# Editing an antibody against an archaeal thiamine-binding domain protein

An arginine stands just past the end of a strand, near the glutamates of a neighbouring helix. It marks the binding site on our target, a thiamine-binding protein domain-containing protein from the TACK group of archaea.

Target: MVHAEISIYPMGTQSTSASFYIAKSIEAIRGLEGVRHEITPMGTLLEARTLGEIFEAADMMCEAVHNLGVGRVEVVLKVDSRRDKAQSMDDKMGSVKKHLGQDI

Starting antibody Fv: VH: EVKLLESGGGLVQPGGSLKLSCAASGFTVGRALLNWVRQAPGKGLEWIGEIRAIGGKTNYTPSLKDKFIISRDNAKNTLYLQMIKVRSEDTALYYCVRLTSDHWALVSWGQGTLVTVSA VL: QAVVTQESALTTSPGETVTLTCRSSTGAVADGHIANWVQEKPDHLFTGLIGGTSYRLPGVPARFSGSLIGDKAALTITGAQTEDEAIYFCALIGPNYIVFGGGTKLTVL

This is the structural model for those sequences.
Amino acid sequence: MVHAEISIYPMGTQSTSASFYIAKSIEAIRGLEGVRHEITPMGTLLEARTLGEIFEAADMMCEAVHNLGVGRVEVVLKVDSRRDKAQSMDDKMGSVKKHLGQDI
Amino acid sequence: EVKLLESGGGLVQPGGSLKLSCAASGFTVGRALLNWVRQAPGKGLEWIGEIRAIGGKTNYTPSLKDKFIISRDNAKNTLYLQMIKVRSEDTALYYCVRLTSDHWALVSWGQGTLVTVSA
Amino acid sequence: QAVVTQESALTTSPGETVTLTCRSSTGAVADGHIANWVQEKPDHLFTGLIGGTSYRLPGVPARFSGSLIGDKAALTITGAQTEDEAIYFCALIGPNYIVFGGGTKLTVL
């Protein structure tokens, strides 16, 4: 599995609130099978089977912001491409909880 | 309600061709990860291939890639399997199957359509 | 491409716990794969049970669970019932393929 965290920063908008643009970027991939997402306070977690799908999802999210008339978008994308273990988001959180002594 | 309905099966001669359909309802084919799977009489399941939502890329079991073409028509909300130069070993029930990325699960199976290849 | 191996047949009794296993020819199942479990009942009725290796699908009875045991994927039925008599397929999901095991015939006497 391939995991990523994406943060999208629309630049030069009239509003200091980015939440509208972030919501539109997430709508671009909502219900799109082949990528799983989870919203966090600092960004959006992504999961896909391949690197290419992560990059295509990120491209779609950025295009959604540009399509709202934003001329400049800054993106921070952190990618964990793991070919030695197919671990899902559920498995990653379960593993951390087990080491913290929490039941799964 | 999510439904998958395969059709287009029937009797076909060796060397012929046949196009199977999978009509979908309750979800949008163009945003789905869809698969074709077959089961020959008295045999297990064999994955034929997939079509991805992202980019529309198709992937196939390597030994089958020259025998099948997976495509979709988003306007008709329908998945297709084109069978090329069929052989007797292609006699099987053919299923379309949806794979969701929420939990990477094979959640929805059609009822299958029977293809019979007879000499 | 991986060959997926399952027990050909298992027999259990009502109320017993039974575990079905799924092995990849390429090594540990978790090395590149996510496991799914699918039930086949007569006549060719397929129902998804487990996805994401351990996620029980909605509507699937709580007695079914998925896990990893060593290098294998496992389906455990805790307190088997007579209606659990069926064929169970393991499916291993890789980056650009899915491979099915040969299926396990479970008999509940």

All structures and binding effects here come from computation, not experiment. Numbering is sequential along each chain. H: and L: mark the antibody's heavy and light chains, and unprefixed residues belong to the target. Each candidate is compared with the parent sequence, the best design up to that point.

## H: arginine 52 to tyrosine, H: leucine 99 to valine, H: aspartate 102 to proline

Q: In CDR-H2, H:Arg52 forms a salt bridge with Glu53 but lies near the like-charged Arg49. In CDR-H3, H:Leu99 grazes Glu33 and the H:Asp102 backbone hydrogen-bonds to Arg36. Is this candidate predicted to bind better or worse than the parent sequence?

A: Worse; predicted binding drops. H:Tyr52 trades the salt bridge for a hydrogen bond to Arg49. The other edited positions keep their contacts, but H:Ser101 loses its hydrogen bond to Gly34. Proline may constrain the loop, though the edits' effects cannot be separated.

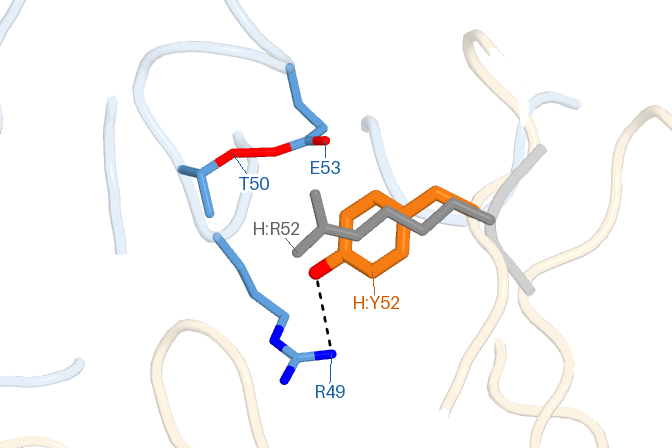
H: arginine 52 to tyrosine beside Arg49 and Glu53, with the old side chain gray, the new one orange and target residues blue. Each close-up shows one of several predicted models, with close polar atoms joined by dashes; the text goes by what most predictions agree on, which may be fewer bonds.

## H: arginine 31 to tryptophan, H: arginine 52 to tyrosine, H: leucine 99 to phenylalanine

Q: H:Arg31 in CDR-H1 hydrogen-bonds to the Ala28 and Arg30 backbones and rests on Leu32. H:Arg52 pairs with Glu53, and H:Leu99 skims Glu33. Would predicted binding be weaker or stronger?

A: Probably neither; roughly equal. H:Trp31 lies against Arg30, Gly31 and Leu32, H:Tyr52 again bonds to Arg49, and H:Phe99 stays marginal. New aromatic contacts may offset the lost polar ones.

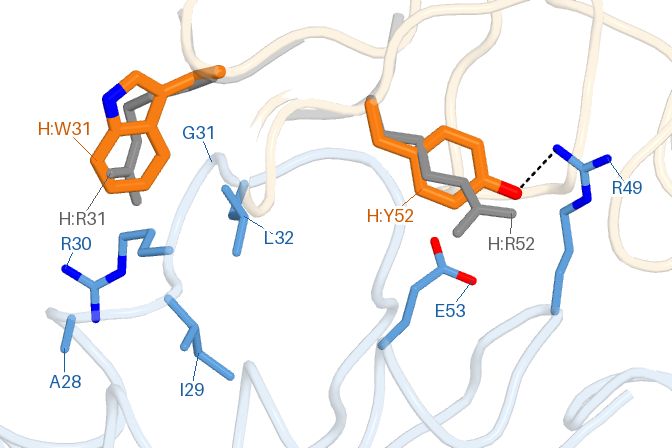
H: arginine 31 to tryptophan and H: arginine 52 to tyrosine, with Arg30, Leu32, Arg49 and Glu53.

## H: alanine 53 to aspartate, L: glycine 32 to proline

Q: H:Ala53 sits against Leu32, while L:Gly32 in CDR-L1 brushes Arg83, Lys85 and Ala86. Does predicted binding go down?

A: Yes, it goes down, and the antibody can no longer be placed reliably. A charge against leucine or a rigid proline replacing flexible glycine could be responsible, but no trustworthy contacts exist to check.

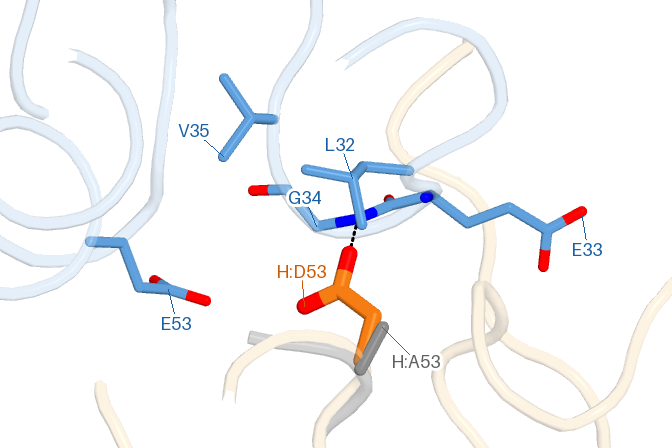
H: alanine 53 to aspartate, with Leu32, Glu33 and Glu53.

## L: tyrosine 97 to methionine

Q: L:Tyr97 in CDR-L3 only grazes Arg49. In the model, does this edit tighten or loosen the complex?

A: Neither; modelled binding is about unchanged. Methionine is just as peripheral, although L:Ile93 now meets Arg49. The aromatic ring seems dispensable.

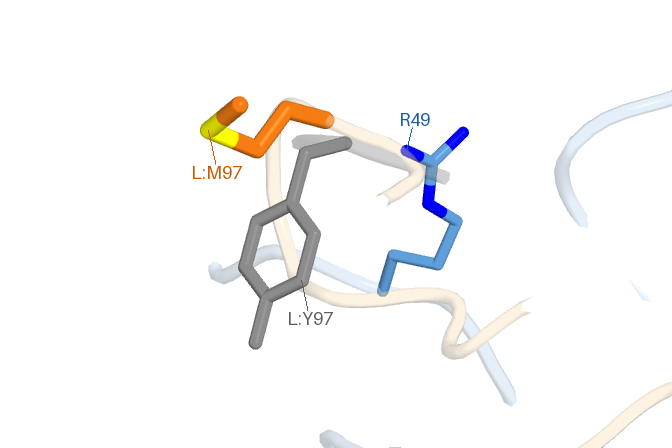
L: tyrosine 97 to methionine near Arg49.

## H: isoleucine 54 to methionine, H: glycine 55 to lysine

Q: H:Ile54 nestles among Leu32, Val35, Glu53 and Glu56, while H:Gly55 hardly reaches Glu56. Is predicted binding better or worse?

A: Better; it improves, and this candidate becomes the parent sequence. H:Met54 gives up Val35 and reaches Met60, and H:Lys55 lies along Glu56. A positive side chain plausibly suits this acidic helix, but neither edit is tested alone.

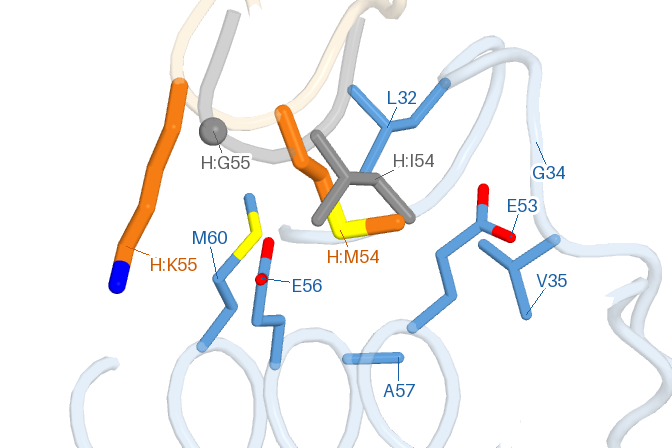
H: isoleucine 54 to methionine and H: glycine 55 to lysine, with Leu32, Glu56 and Met60.

## H: methionine 54 to isoleucine, H: lysine 55 to glycine, H: aspartate 102 to lysine

Q: H:Met54 touches Leu32, Glu53, Glu56 and Met60, H:Lys55 touches Glu56, and H:Asp102 bonds to Arg36 through its backbone. Would predicted binding be weaker or stronger?

A: Weaker, most likely. H:Ile54 holds only Leu32 and Glu56, and H:Gly55 has no lasting contact. H:Lys102 keeps the backbone bond. Reversing the previous gain may be explanation enough, though a positive charge near Arg36 could add to the loss.

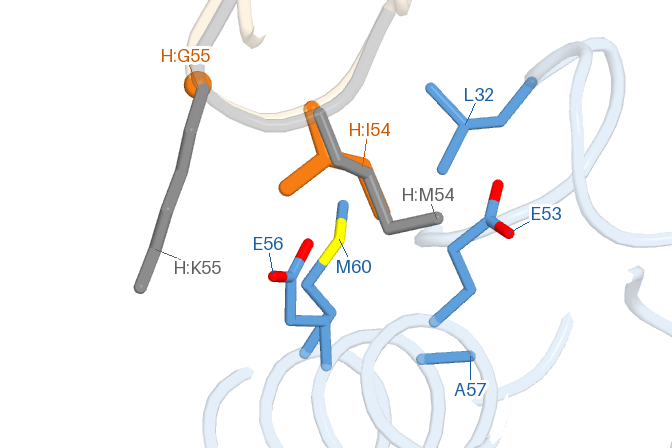
H: methionine 54 to isoleucine and H: lysine 55 to glycine, with Leu32, Glu56 and Met60.

## H: tryptophan 104 to tyrosine

Q: H:Trp104 in CDR-H3 contacts Met1, Gly34, Glu47, Ala48 and Arg49, and hydrogen-bonds to Glu47. Does predicted binding fall?

A: Yes, it falls. Tyrosine touches Met1, Arg36 and Arg49 but loses Gly34, Ala48 and the Glu47 bond. The smaller ring probably cannot both cover this surface and present a donor where the indole NH does.

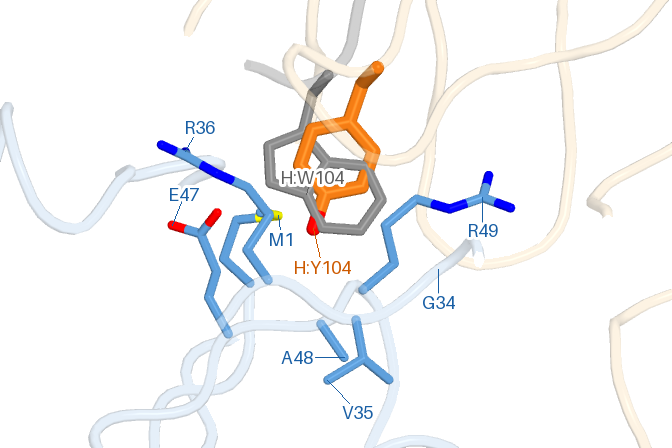
H: tryptophan 104 to tyrosine among Met1, Arg36, Glu47 and Arg49.

## H: leucine 33 to aspartate

Q: H:Leu33 in CDR-H1 hydrogen-bonds to Glu33 through its backbone. Does the edit tighten or loosen the modelled complex?

A: It tightens the modelled complex and is carried forward. H:Asp33 keeps that bond, presses against Glu33 and gains a hydrogen bond to the Gly34 backbone. A short acceptor satisfying the loop's backbone NH apparently outweighs the nearby negative charge of Glu53.

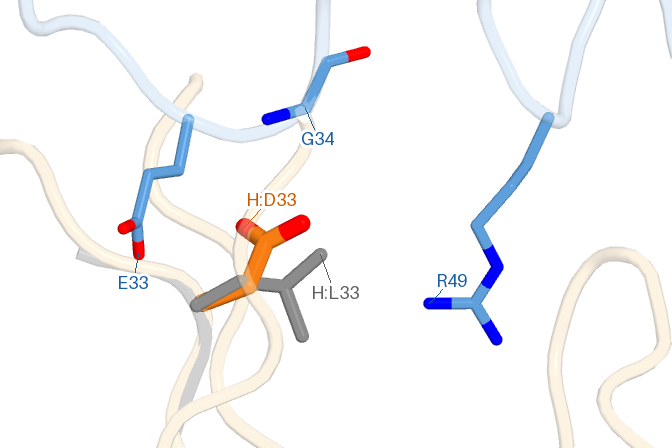
H: leucine 33 to aspartate beside Glu33, Gly34 and Arg49.

## H: arginine 52 to leucine, L: aspartate 31 to glycine, L: proline 95 to arginine

Q: H:Arg52 pairs with Glu53 and leans on Arg49. L:Asp31 skims Asp84 and Lys85, and L:Pro95 in CDR-L3 skims Arg49 and Thr50. Is predicted binding better or worse?

A: Worse; it drops. H:Leu52 scarcely reaches either partner. L:Gly31 gains a backbone bond with Lys85, and L:Arg95 touches Thr50 but approaches Arg83. Leucine, unlike tyrosine, offers no polar substitute for the salt bridge, making it a plausible but unisolated cause.

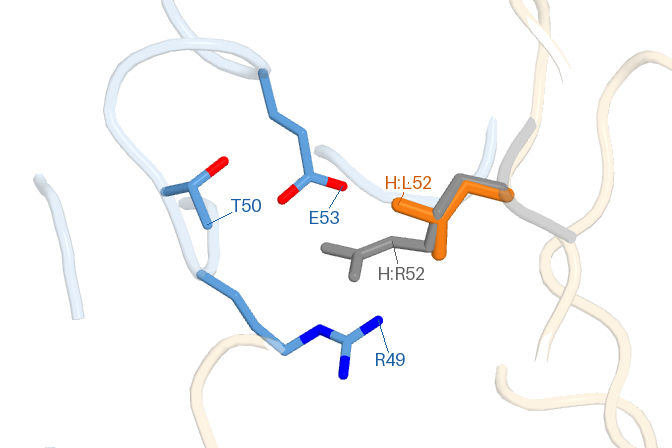
H: arginine 52 to leucine, with Arg49, Thr50 and Glu53.

## H: aspartate 33 to leucine, H: lysine 55 to glycine, H: histidine 103 to tyrosine

Q: H:Asp33 grips Glu33 and Gly34, H:Lys55 rests on Glu56, and H:His103 in CDR-H3 hydrogen-bonds to Asp90. Would predicted binding be weaker or stronger?

A: Weaker, most likely. H:Leu33 retains only its backbone bond, H:Gly55 hardly meets Glu56, and H:Tyr103 finds no stable partner. The earlier single edit suggests that losing H:Asp33 explains at least part of this.

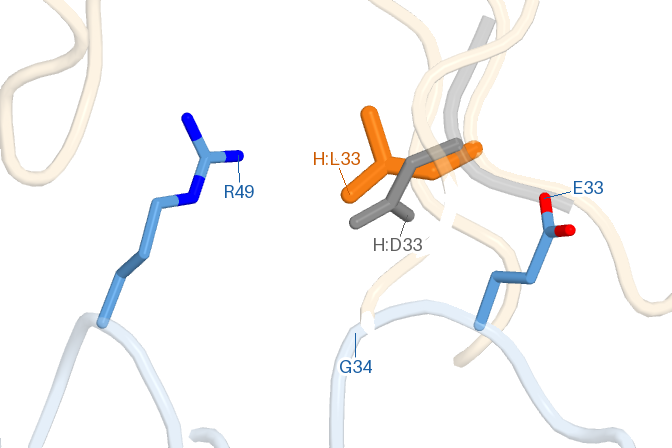
H: aspartate 33 to leucine beside Glu33, Gly34 and Arg49.

## H: aspartate 102 to glutamate, L: serine 54 to tyrosine

Q: The H:Asp102 backbone bonds to Arg36, and L:Ser54 in CDR-L2 hydrogen-bonds to Asp91. Does predicted binding go down?

A: No, it stays about level. H:Glu102 preserves both the charge and the backbone bond. L:Tyr54 replaces the hydrogen bond with packing against Asp91, perhaps an even exchange.

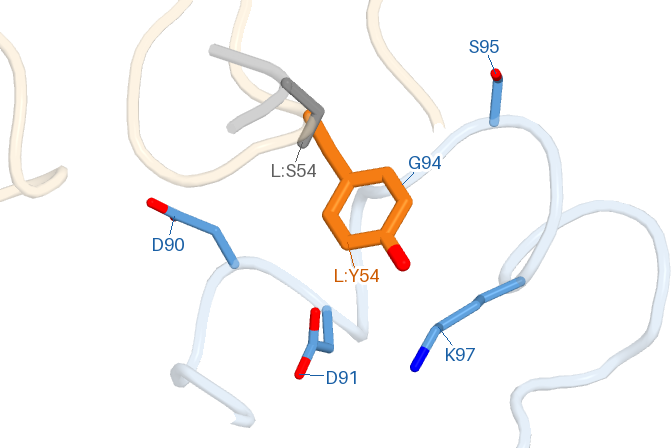
L: serine 54 to tyrosine near Asp90 and Asp91.

## H: aspartate 33 to tyrosine

Q: H:Asp33 sits against Glu33 and bonds to the Gly34 backbone. Does the edit tighten or loosen the modelled complex?

A: It loosens the modelled complex greatly. Tyrosine contacts Glu33, Gly34 and Arg49 and even hydrogen-bonds to Arg49, but the Gly34 bond disappears. Leucine lacks that bond too, so the size of this loss may also reflect crowding by the ring. Extra contact need not mean a better fit.

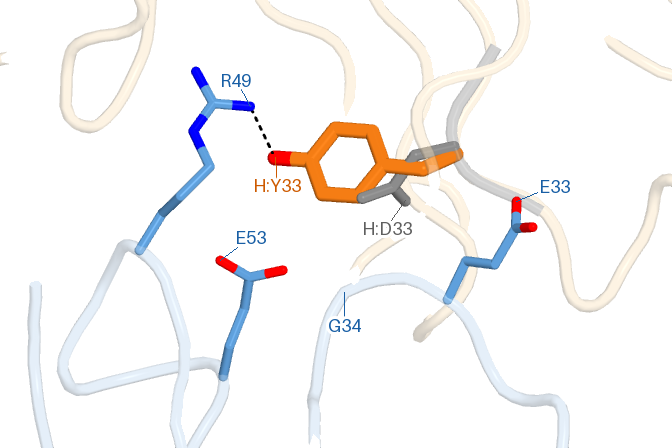
H: aspartate 33 to tyrosine among Glu33, Gly34, Arg49 and Glu53.

## H: methionine 54 to isoleucine, L: glycine 32 to alanine, L: proline 95 to arginine

Q: H:Met54 now touches Leu32, Gly34, Val35, Glu53 and Glu56. L:Gly32 brushes Lys85 and Ala86, and L:Pro95 brushes Arg49 and Thr50. Is predicted binding better or worse?

A: Better; it improves, giving a new parent sequence. H:Ile54 keeps the same partners, L:Ala32 grazes Ala86, and L:Arg95 lies near the like-charged Arg83, none of which explains the gain. The benefit may be indirect: H:Asp33 gains a salt bridge with Arg49, and L:Asp31 a backbone bond with Lys85.

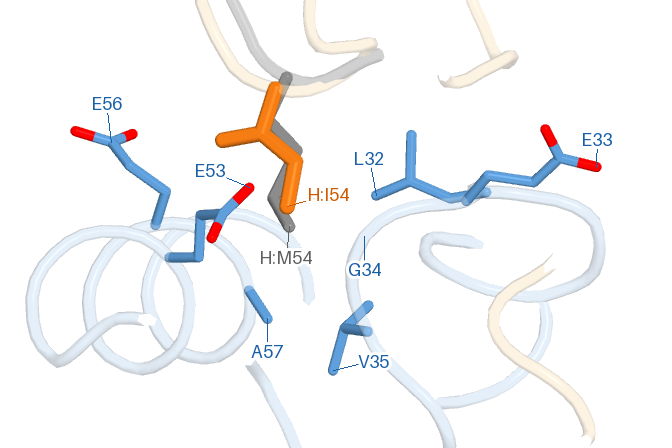
H: methionine 54 to isoleucine, with Leu32, Val35, Glu53 and Glu56.

## H: threonine 100 to valine, L: isoleucine 93 to threonine, L: arginine 95 to asparagine

Q: H:Thr100 in CDR-H3 grazes Glu33, L:Ile93 rests on Arg49, and L:Arg95 sits near Arg83. Would predicted binding be weaker or stronger?

A: Weaker, most likely. H:Val100 meets Glu33, L:Thr93 keeps Arg49, and L:Asn95 skims Arg49 and Thr50. However, H:Ser101 trades its packing on Gly34 and Val35 for a hydrogen bond to Gly34, and H:Asp102 loses Arg36. CDR-H3 may be less well seated, though no single edit can be blamed.

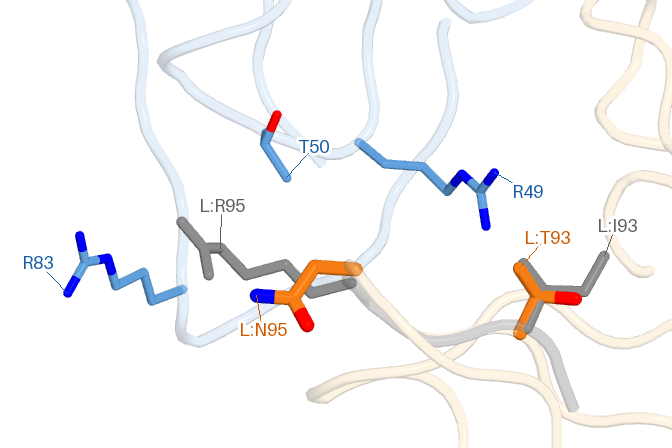
L: arginine 95 to asparagine and L: isoleucine 93 to threonine, with Arg49, Thr50 and Arg83.

## L: isoleucine 34 to leucine

Q: L:Ile34 in CDR-L1 lies against Met1. Does predicted binding fall?

A: No, it stays about level, so the parent sequence stands. Leucine keeps Met1 and also reaches Ala86. Either branched hydrophobic shape seems to serve.

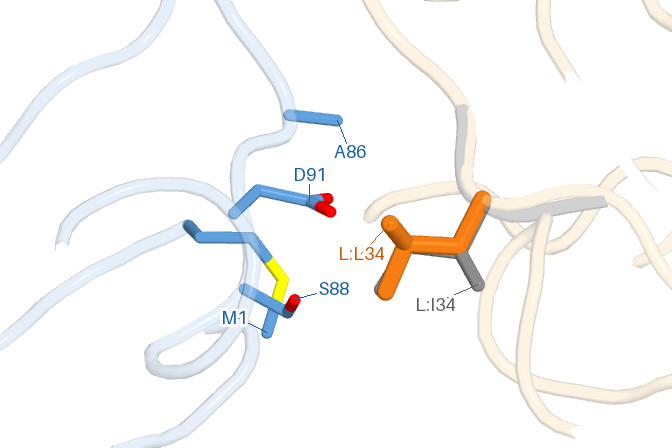
L: isoleucine 34 to leucine near Met1 and Ala86.

## The overall best design

The best design carries H: leucine 33 to aspartate, H: glycine 55 to lysine, L: glycine 32 to alanine and L: proline 95 to arginine. It is predicted to bind far better than the start, with a confidently modelled interface in which H:Lys55 forms a salt bridge with Glu56.

Final sequence: VH: EVKLLESGGGLVQPGGSLKLSCAASGFTVGRADLNWVRQAPGKGLEWIGEIRAIKGKTNYTPSLKDKFIISRDNAKNTLYLQMIKVRSEDTALYYCVRLTSDHWALVSWGQGTLVTVSA VL: QAVVTQESALTTSPGETVTLTCRSSTGAVADAHIANWVQEKPDHLFTGLIGGTSYRLPGVPARFSGSLIGDKAALTITGAQTEDEAIYFCALIGRNYIVFGGGTKLTVL

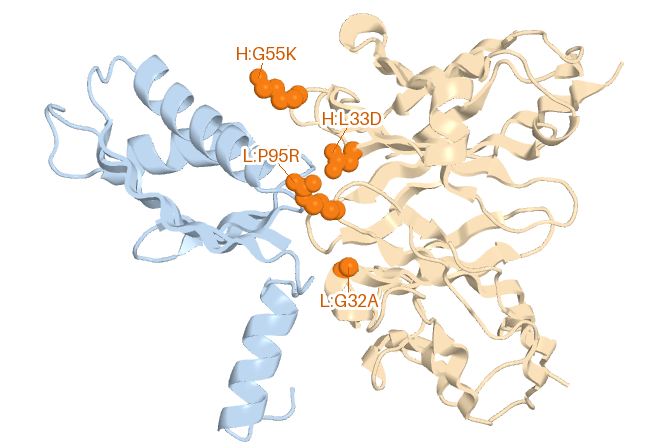
The final complex, with the target pale blue, the binder pale orange and side chains that differ from the start as orange spheres.

## What this target wants from a binder

The predictions favor a close grip on the loop around Glu33 and on Arg49. The clearest evidence supports a short, acidic H:Asp33, which bridges the Gly34 backbone and Arg49, and the broad ring of H:Trp104, which bonds to Glu47. Untested partners in the model include H:Glu50, paired with Arg49, and H:Arg98, paired with Glu33.

Along the acidic helix, the predictions favor H:Arg52 facing Glu53, H:Lys55 facing Glu56, and hydrophobic isoleucine or methionine at H:54, although this evidence comes from combined edits. L:34 and L:97 tolerate the replacements tried.

The edits to avoid, on these predictions, are tyrosine at H:104, leucine or especially tyrosine at H:33, and the combination of H:Asp53 with L:Pro32.